Mutating a minibinder against the antiterminator Rof

The target was the transcriptional antiterminator Rof from the Bacteroidota/Chlorobiota group: MSDSYRPIDCSLYDHYEAWATLRTVVHLEHVSEDGTPQASEGRIVDLFLRGKEEWLRLDDDTEVRLDRIRSARGIPDASSR

The starting design was a 78-residue minibinder: SPKMKALKLVEPYYGEIEPKYFELIKNLIKEGKRFTEIVFIAAKQLRKEYPFLSEVQAILVALQLHKEYKRSLINSND

Here is the predicted structure of the unmutated complex.
Amino acid sequence: MSDSYRPIDCSLYDHYEAWATLRTVVHLEHVSEDGTPQASEGRIVDLFLRGKEEWLRLDDDTEVRLDRIRSARGIPDASSR
Amino acid sequence: SPKMKALKLVEPYYGEIEPKYFELIKNLIKEGKRFTEIVFIAAKQLRKEYPFLSEVQAILVALQLHKEYKRSLINSND
């Protein structure tokens, strides 16, 4: 079972929820399934489960498993809506 | 924290809140409702049943219930 999902820290999960609720633009540094570094930026439009794995979806339809996120930050004023 | 304050206000009722709202959230997910829509629907119902909650407090409780429901699916080791 390589690449098994383990739930991320609850306080970190709370950040994703807050960003999704506020429609904050987030900058994510993450890895793809094969370990390739990627950067993504957008608003979180969904937080969902795929099996027992926690995922987010950005407004460009990028989907990221939460435990593969290496760095995440909200971008102030970019979501002034 | 404001979330912990909101949770303390509903603590005496949480044994009844949790199973009811887990079912509500489960059904809304099956209906295809999005994350924020689910949270606001749950918050509206919470305020109806517990009028002492402010709008913000109800949203905070709904966020916690939504997280706990999804985490329960991960942690249900059967």

The site on Rof combined a helical face (Cys10, Tyr13, Asp14, Glu17, Ala20, Thr21), strands (Val45 through Leu49, Glu54, Arg57) and loop residues (Pro7, Ile8, Lys52). The binder met it mainly with helix 3, joined by Lys3 from helix 1 and Phe35 from helix 2.

All structures here were modeled, and each binding outcome is a prediction drawn from them, not a measurement. Every binder mutant was built on and compared with the best design so far, called the template.

The first mutation was Thr36→Ser in helix 2, where threonine grazed Rof's Ala20 and Thr21. The predicted effect was neutral, and the template stayed. Serine made no lasting contact, suggesting that the lost methyl group contributed little.

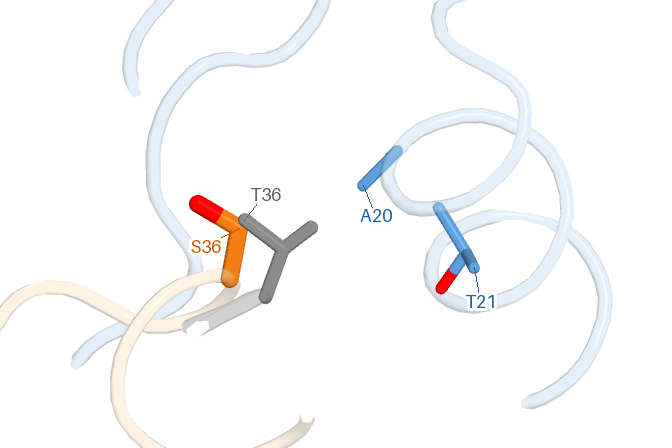
Thr36→Ser near Rof's Ala20 and Thr21, with the old side chain gray, the new one orange and target residues blue. Dashes in these pictures mark polar contacts in a single prediction; the discussion ignores those that don't recur across predictions.

Next came Lys44→Phe/Lys70→Leu. Lys44 in helix 2 had no regular partner, while Lys70 in helix 3 lay against Rof's Leu49 and hydrogen-bonded to its Leu47 backbone. The mutant was predicted to bind better and became the template. Leu70 gave up the hydrogen bond but covered Rof's Phe48 and Leu49, and Phe44 stayed out of contact. Leucine plausibly suited this nonpolar patch, though neither mutation was tested alone.

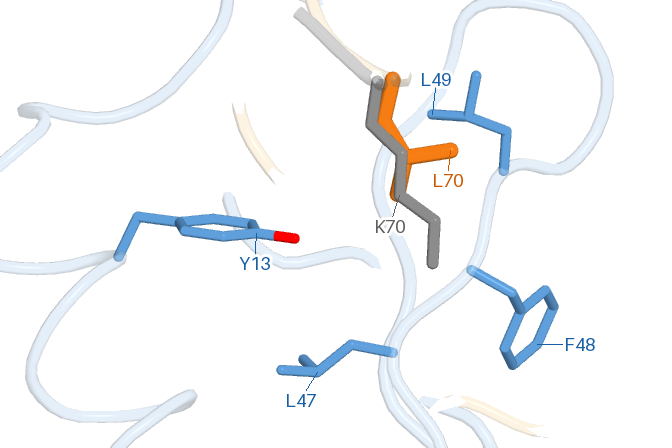
Lys70→Leu beside Rof's Tyr13, Leu47, Phe48 and Leu49.

Lys3→Arg changed a residue that formed salt bridges with Rof's Asp14 and Glu17. The calculation had no preference, so lysine remained. Arginine made the same bridges, and either positive group seemed to serve.

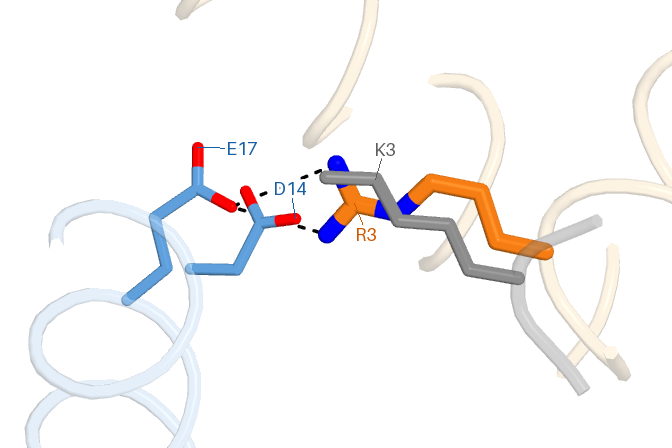
Lys3→Arg with Rof's Asp14 and Glu17.

Ile59→Leu reshaped a helix 3 side chain that brushed Rof's Thr21. Predicted binding was about the same, and the template stood. Leucine's contact was equally faint, as might be expected at the interface's edge.

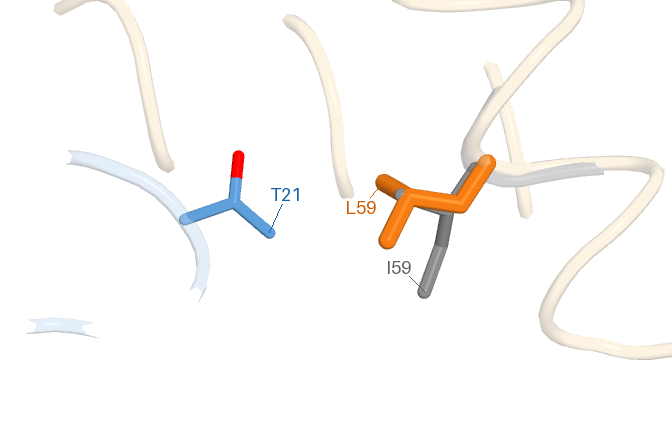
Ile59→Leu near Rof's Thr21.

In Lys67→Glu/Asn77→Trp, the helix 3 lysine had rested on Rof's Tyr13 and paired with its Asp14, while the tail asparagine touched Rof's Lys52. The calculation strongly disfavored this mutant, and it was dropped. The binder could no longer be placed reliably. Repulsion between Glu67 and Rof's acidic helix was a likely cause, but the tryptophan may have contributed.

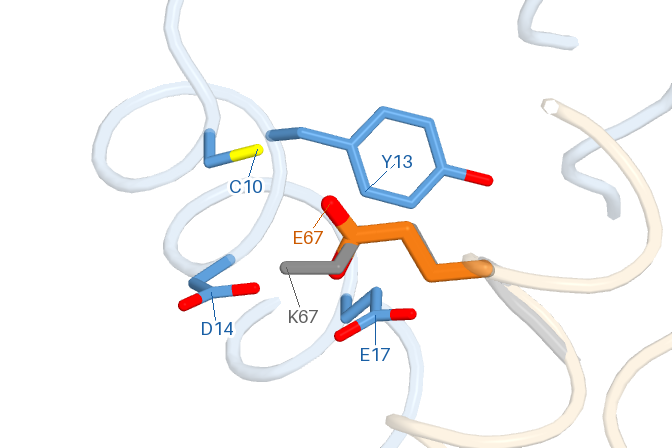
Lys67→Glu, laid onto the template's pose, with Rof's Tyr13, Asp14 and Glu17.

Arg71→Asn altered a helix 3 residue that touched Rof's Pro7, hydrogen-bonded to its Ile8 backbone and formed a salt bridge with its Glu54. Predicted binding was far worse, so arginine stayed. No dependable binding arrangement emerged, probably because short, neutral asparagine lacked both the reach and the charge.

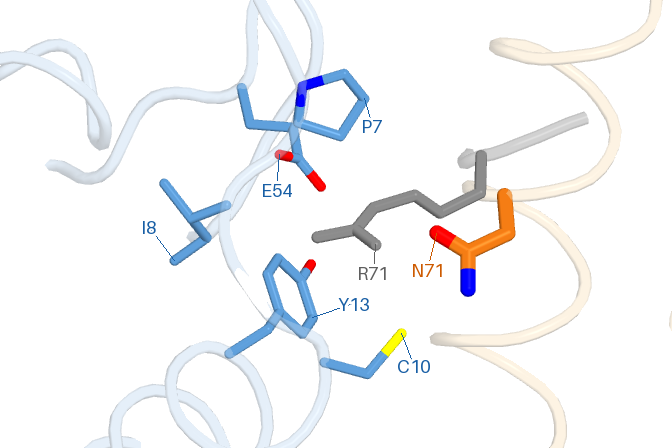
Arg71→Asn with Rof's Pro7, Ile8 and Glu54.

Lys3→Arg/Arg34→Glu changed the lysine bridging Rof's Asp14 and Glu17, along with a loop arginine that lay on Rof's Asp46, close to its positive Arg57. The predicted effect was positive, and both mutations were carried forward. Arg3 kept the bridges, while Glu34 paired with Rof's Arg57 despite sitting against the negative Asp46. Since Lys3→Arg alone had been neutral, the charge reversal probably supplied the gain.

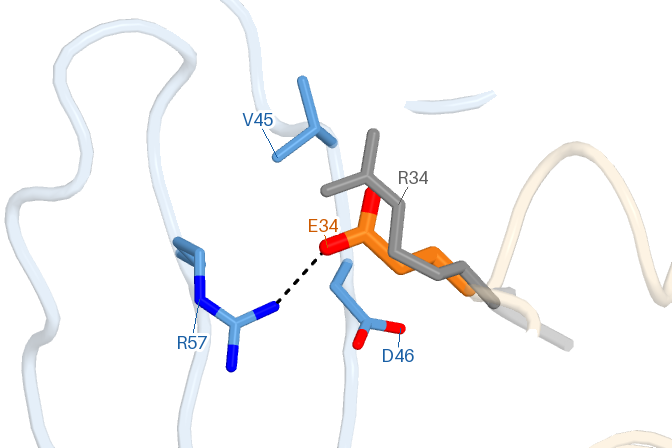
Arg34→Glu with Rof's Val45, Asp46 and Arg57.

His66→Asp/Asp78→Asn followed. His66 in helix 3 skimmed Rof's Tyr13 and Leu47, and the terminal Asp78 hydrogen-bonded through its backbone to Rof's Lys52. This mutant was predicted to bind much worse and was discarded. Its position on Rof was uncertain. Placing aspartate's charge near nonpolar side chains may have been costly, though the two mutations were not separated.

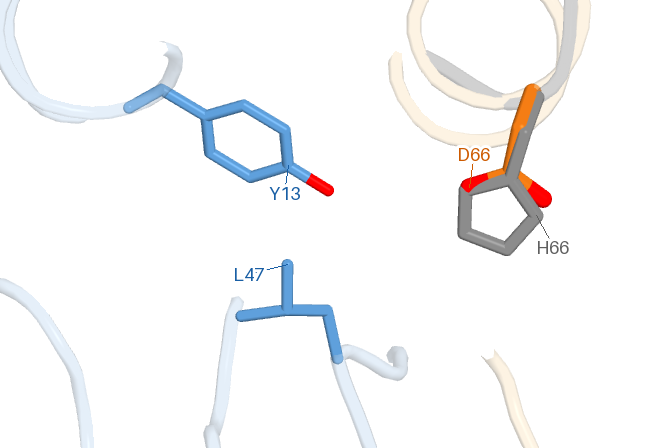
His66→Asp, laid onto the template's pose, with Rof's Tyr13 and Leu47.

Glu34→Asn/Ile74→Gln replaced the partner of Rof's Arg57 and a helix 3 isoleucine nestled among Rof's Pro7, Leu49, Lys52 and Glu54. The predicted effect was negative, leaving the template unchanged. Asn34 still touched Rof's Asp46 but made no salt bridge. Gln74 added a hydrogen bond to Rof's Lys52 backbone while losing contact with its Pro7 and Glu54. Either mutation could explain the decline.

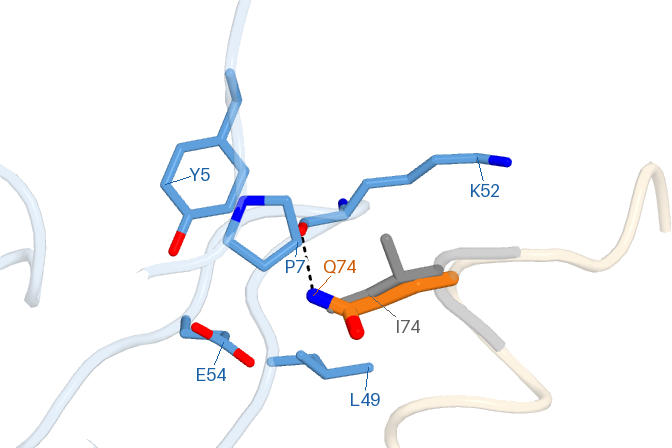
Ile74→Gln among Rof's Pro7, Leu49, Lys52 and Glu54.

Asn75→Tyr changed a helix 3 residue with no consistent contact on Rof. The calculation favored it, making this the new template. Tyrosine reached Rof's Pro7, and the gain likely reflected how well aromatic rings pack against proline.

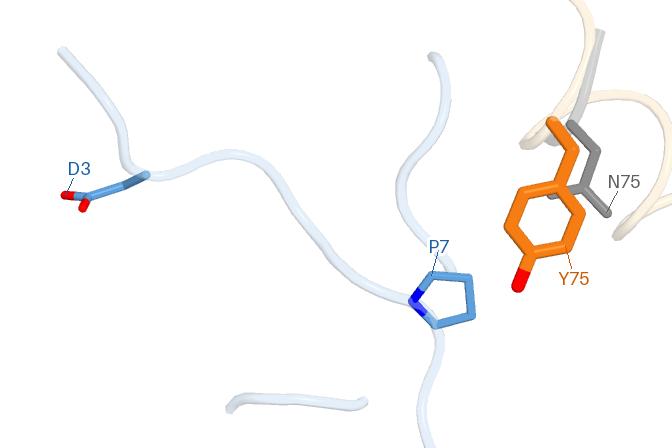
Asn75→Tyr near Rof's Asp3 and Pro7.

Leu73→Trp enlarged a helix 3 side chain that leaned on Rof's Leu49. Predicted binding fell sharply, and leucine was retained. Tryptophan touched the same residue, so the contacts did not explain the loss, although its bulk may have fitted poorly.

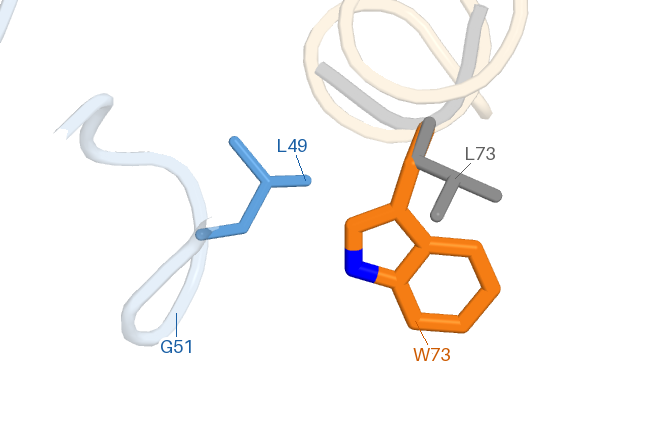
Leu73→Trp beside Rof's Leu49 and Gly51.

Lys67→Arg revisited the lysine that lay on Rof's Tyr13 and paired with its Asp14. The mutant was predicted to bind far better and took over as template. Arginine kept those contacts, reached Rof's Cys10 and added a salt bridge to its Glu17. The broad guanidinium group apparently spanned both acids in a way that lysine did not here.

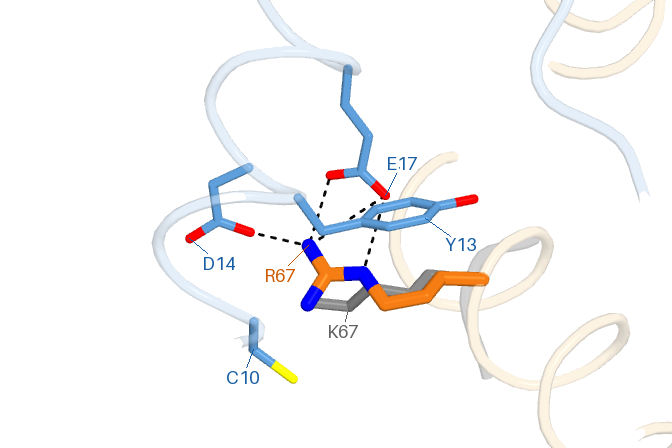
Lys67→Arg with Rof's Cys10, Tyr13, Asp14 and Glu17.

Thr36→Gly/Arg67→Lys changed that same bridging arginine and a threonine now lightly touching Rof's Ala20 and Val45. The pair was disfavored by the calculation and set aside. Gly36 only grazed Rof's Val45, and Lys67 lost Rof's Cys10 and Glu17. Elsewhere, Leu70 left Rof's Phe48, and Ile74 lost a backbone hydrogen bond to Rof's Lys52. This fitted a preference for arginine at 67, though glycine may also have loosened helix 2.

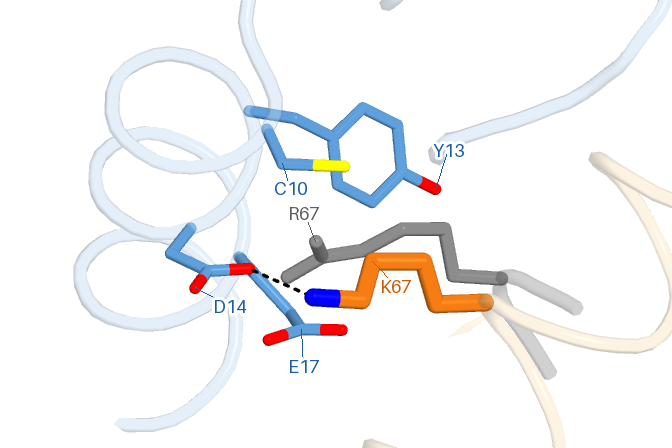
Arg67→Lys with Rof's Cys10, Tyr13, Asp14 and Glu17.

Leu70→Tyr put a ring where leucine covered Rof's Phe48 and Leu49. The predicted effect was strongly negative, so the template held. Tyrosine met the same residues, and the binder's Arg71 even gained packing against Rof's Glu54. The contacts offered no explanation, but perhaps the ring was too large for the space.

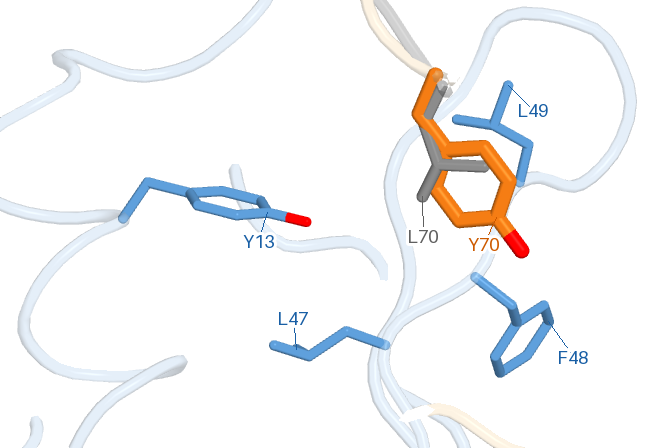
Leu70→Tyr beside Rof's Tyr13, Leu47, Phe48 and Leu49.

Phe35→Asn replaced a residue that contacted Rof's Glu17, Ala20, Thr21, Asp46 and Leu47, with a backbone hydrogen bond to that aspartate. The calculation heavily disfavored the mutant, and phenylalanine stayed. The modeled complex became unreliable. A small polar amide presumably could not fill the space between Rof's helix and strand.

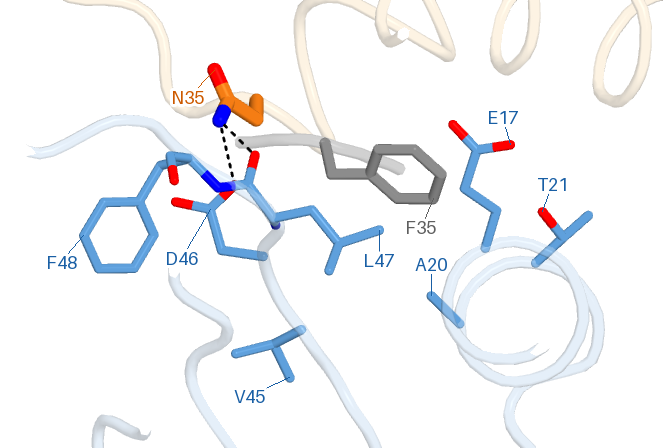
Phe35→Asn among Rof's Glu17, Ala20, Thr21, Asp46 and Leu47.

Arg71→Leu exchanged the arginine bonded to Rof's Glu54 and Ile8 backbone for a nonpolar residue. It was predicted to bind worse and was not kept. Leucine rested on Rof's Pro7 but made neither polar bond. Leu70 again left Rof's Phe48, and Ile74 lost its hydrogen bond to Rof's Lys52. Nonpolar packing may have softened the loss relative to asparagine, though the templates differed.

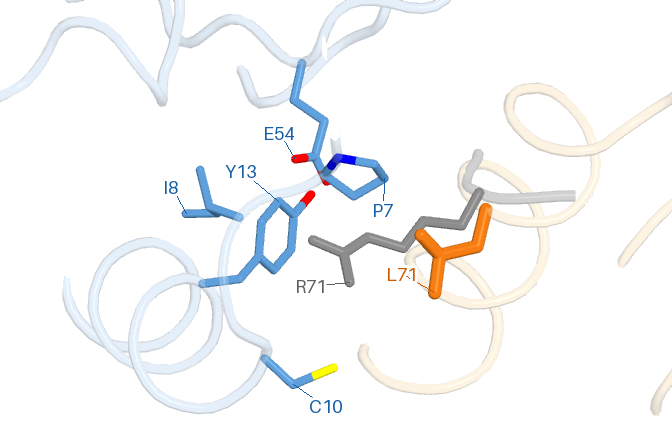
Arg71→Leu with Rof's Pro7, Ile8 and Glu54.

Phe40→Met changed a helix 2 residue in glancing contact with Rof's Thr21. Predicted binding hardly moved, and the template remained. Methionine found no stable partner, suggesting that this position was peripheral.

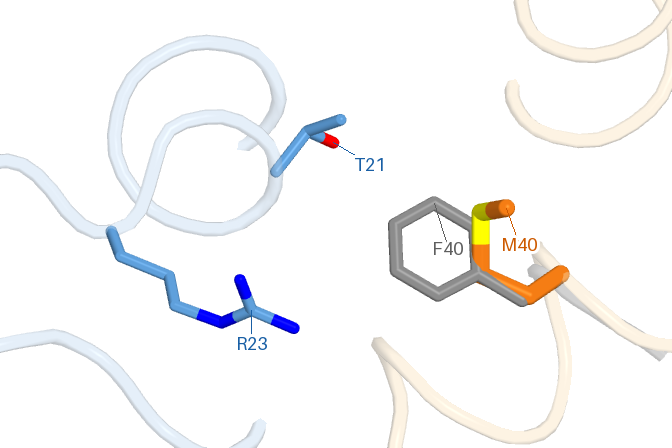
Phe40→Met near Rof's Thr21 and Arg23.

The best design carried Lys3→Arg/Arg34→Glu/Lys44→Phe/Lys67→Arg/Lys70→Leu/Asn75→Tyr. It had a confidently modeled interface and was predicted to bind far better than the start. Its sequence was: SPRMKALKLVEPYYGEIEPKYFELIKNLIKEGKEFTEIVFIAAFQLRKEYPFLSEVQAILVALQLHREYLRSLIYSND

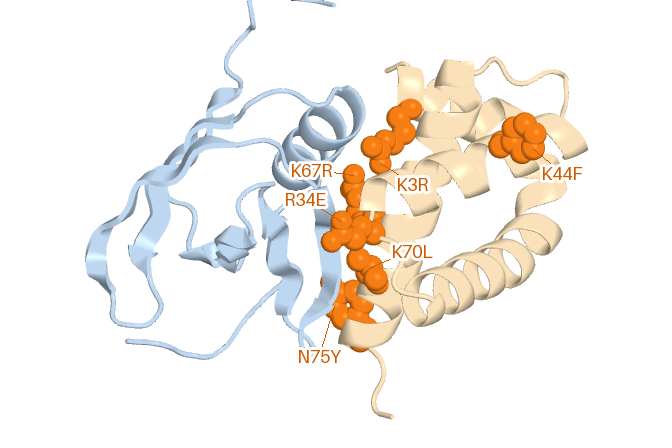
The final complex, with Rof pale blue, the binder pale orange and side chains that differ from the start as orange spheres.

Against Rof, the predictions favored charges matched to each part of the site. Arginine at binder position 67 spanned Rof's Asp14 and Glu17, supported by lysine or arginine at 3. Arginine at 71 reached Rof's Glu54 and Ile8 backbone, and glutamate at 34 appeared to suit Rof's Arg57.

For packing, they favored phenylalanine at 35 between Rof's helix and strand, leucines at 70 and 73 against Rof's Leu49, and tyrosine at 75, probably with isoleucine at 74, against Rof's Pro7. Mild changes at 36, 40 and 59 mattered little. The predictions argued against large aromatics at 70 or 73, a small polar residue at 35 and neutral replacements at 71. With less certainty, because those mutations came in pairs, they also argued against acids at 66 or 67.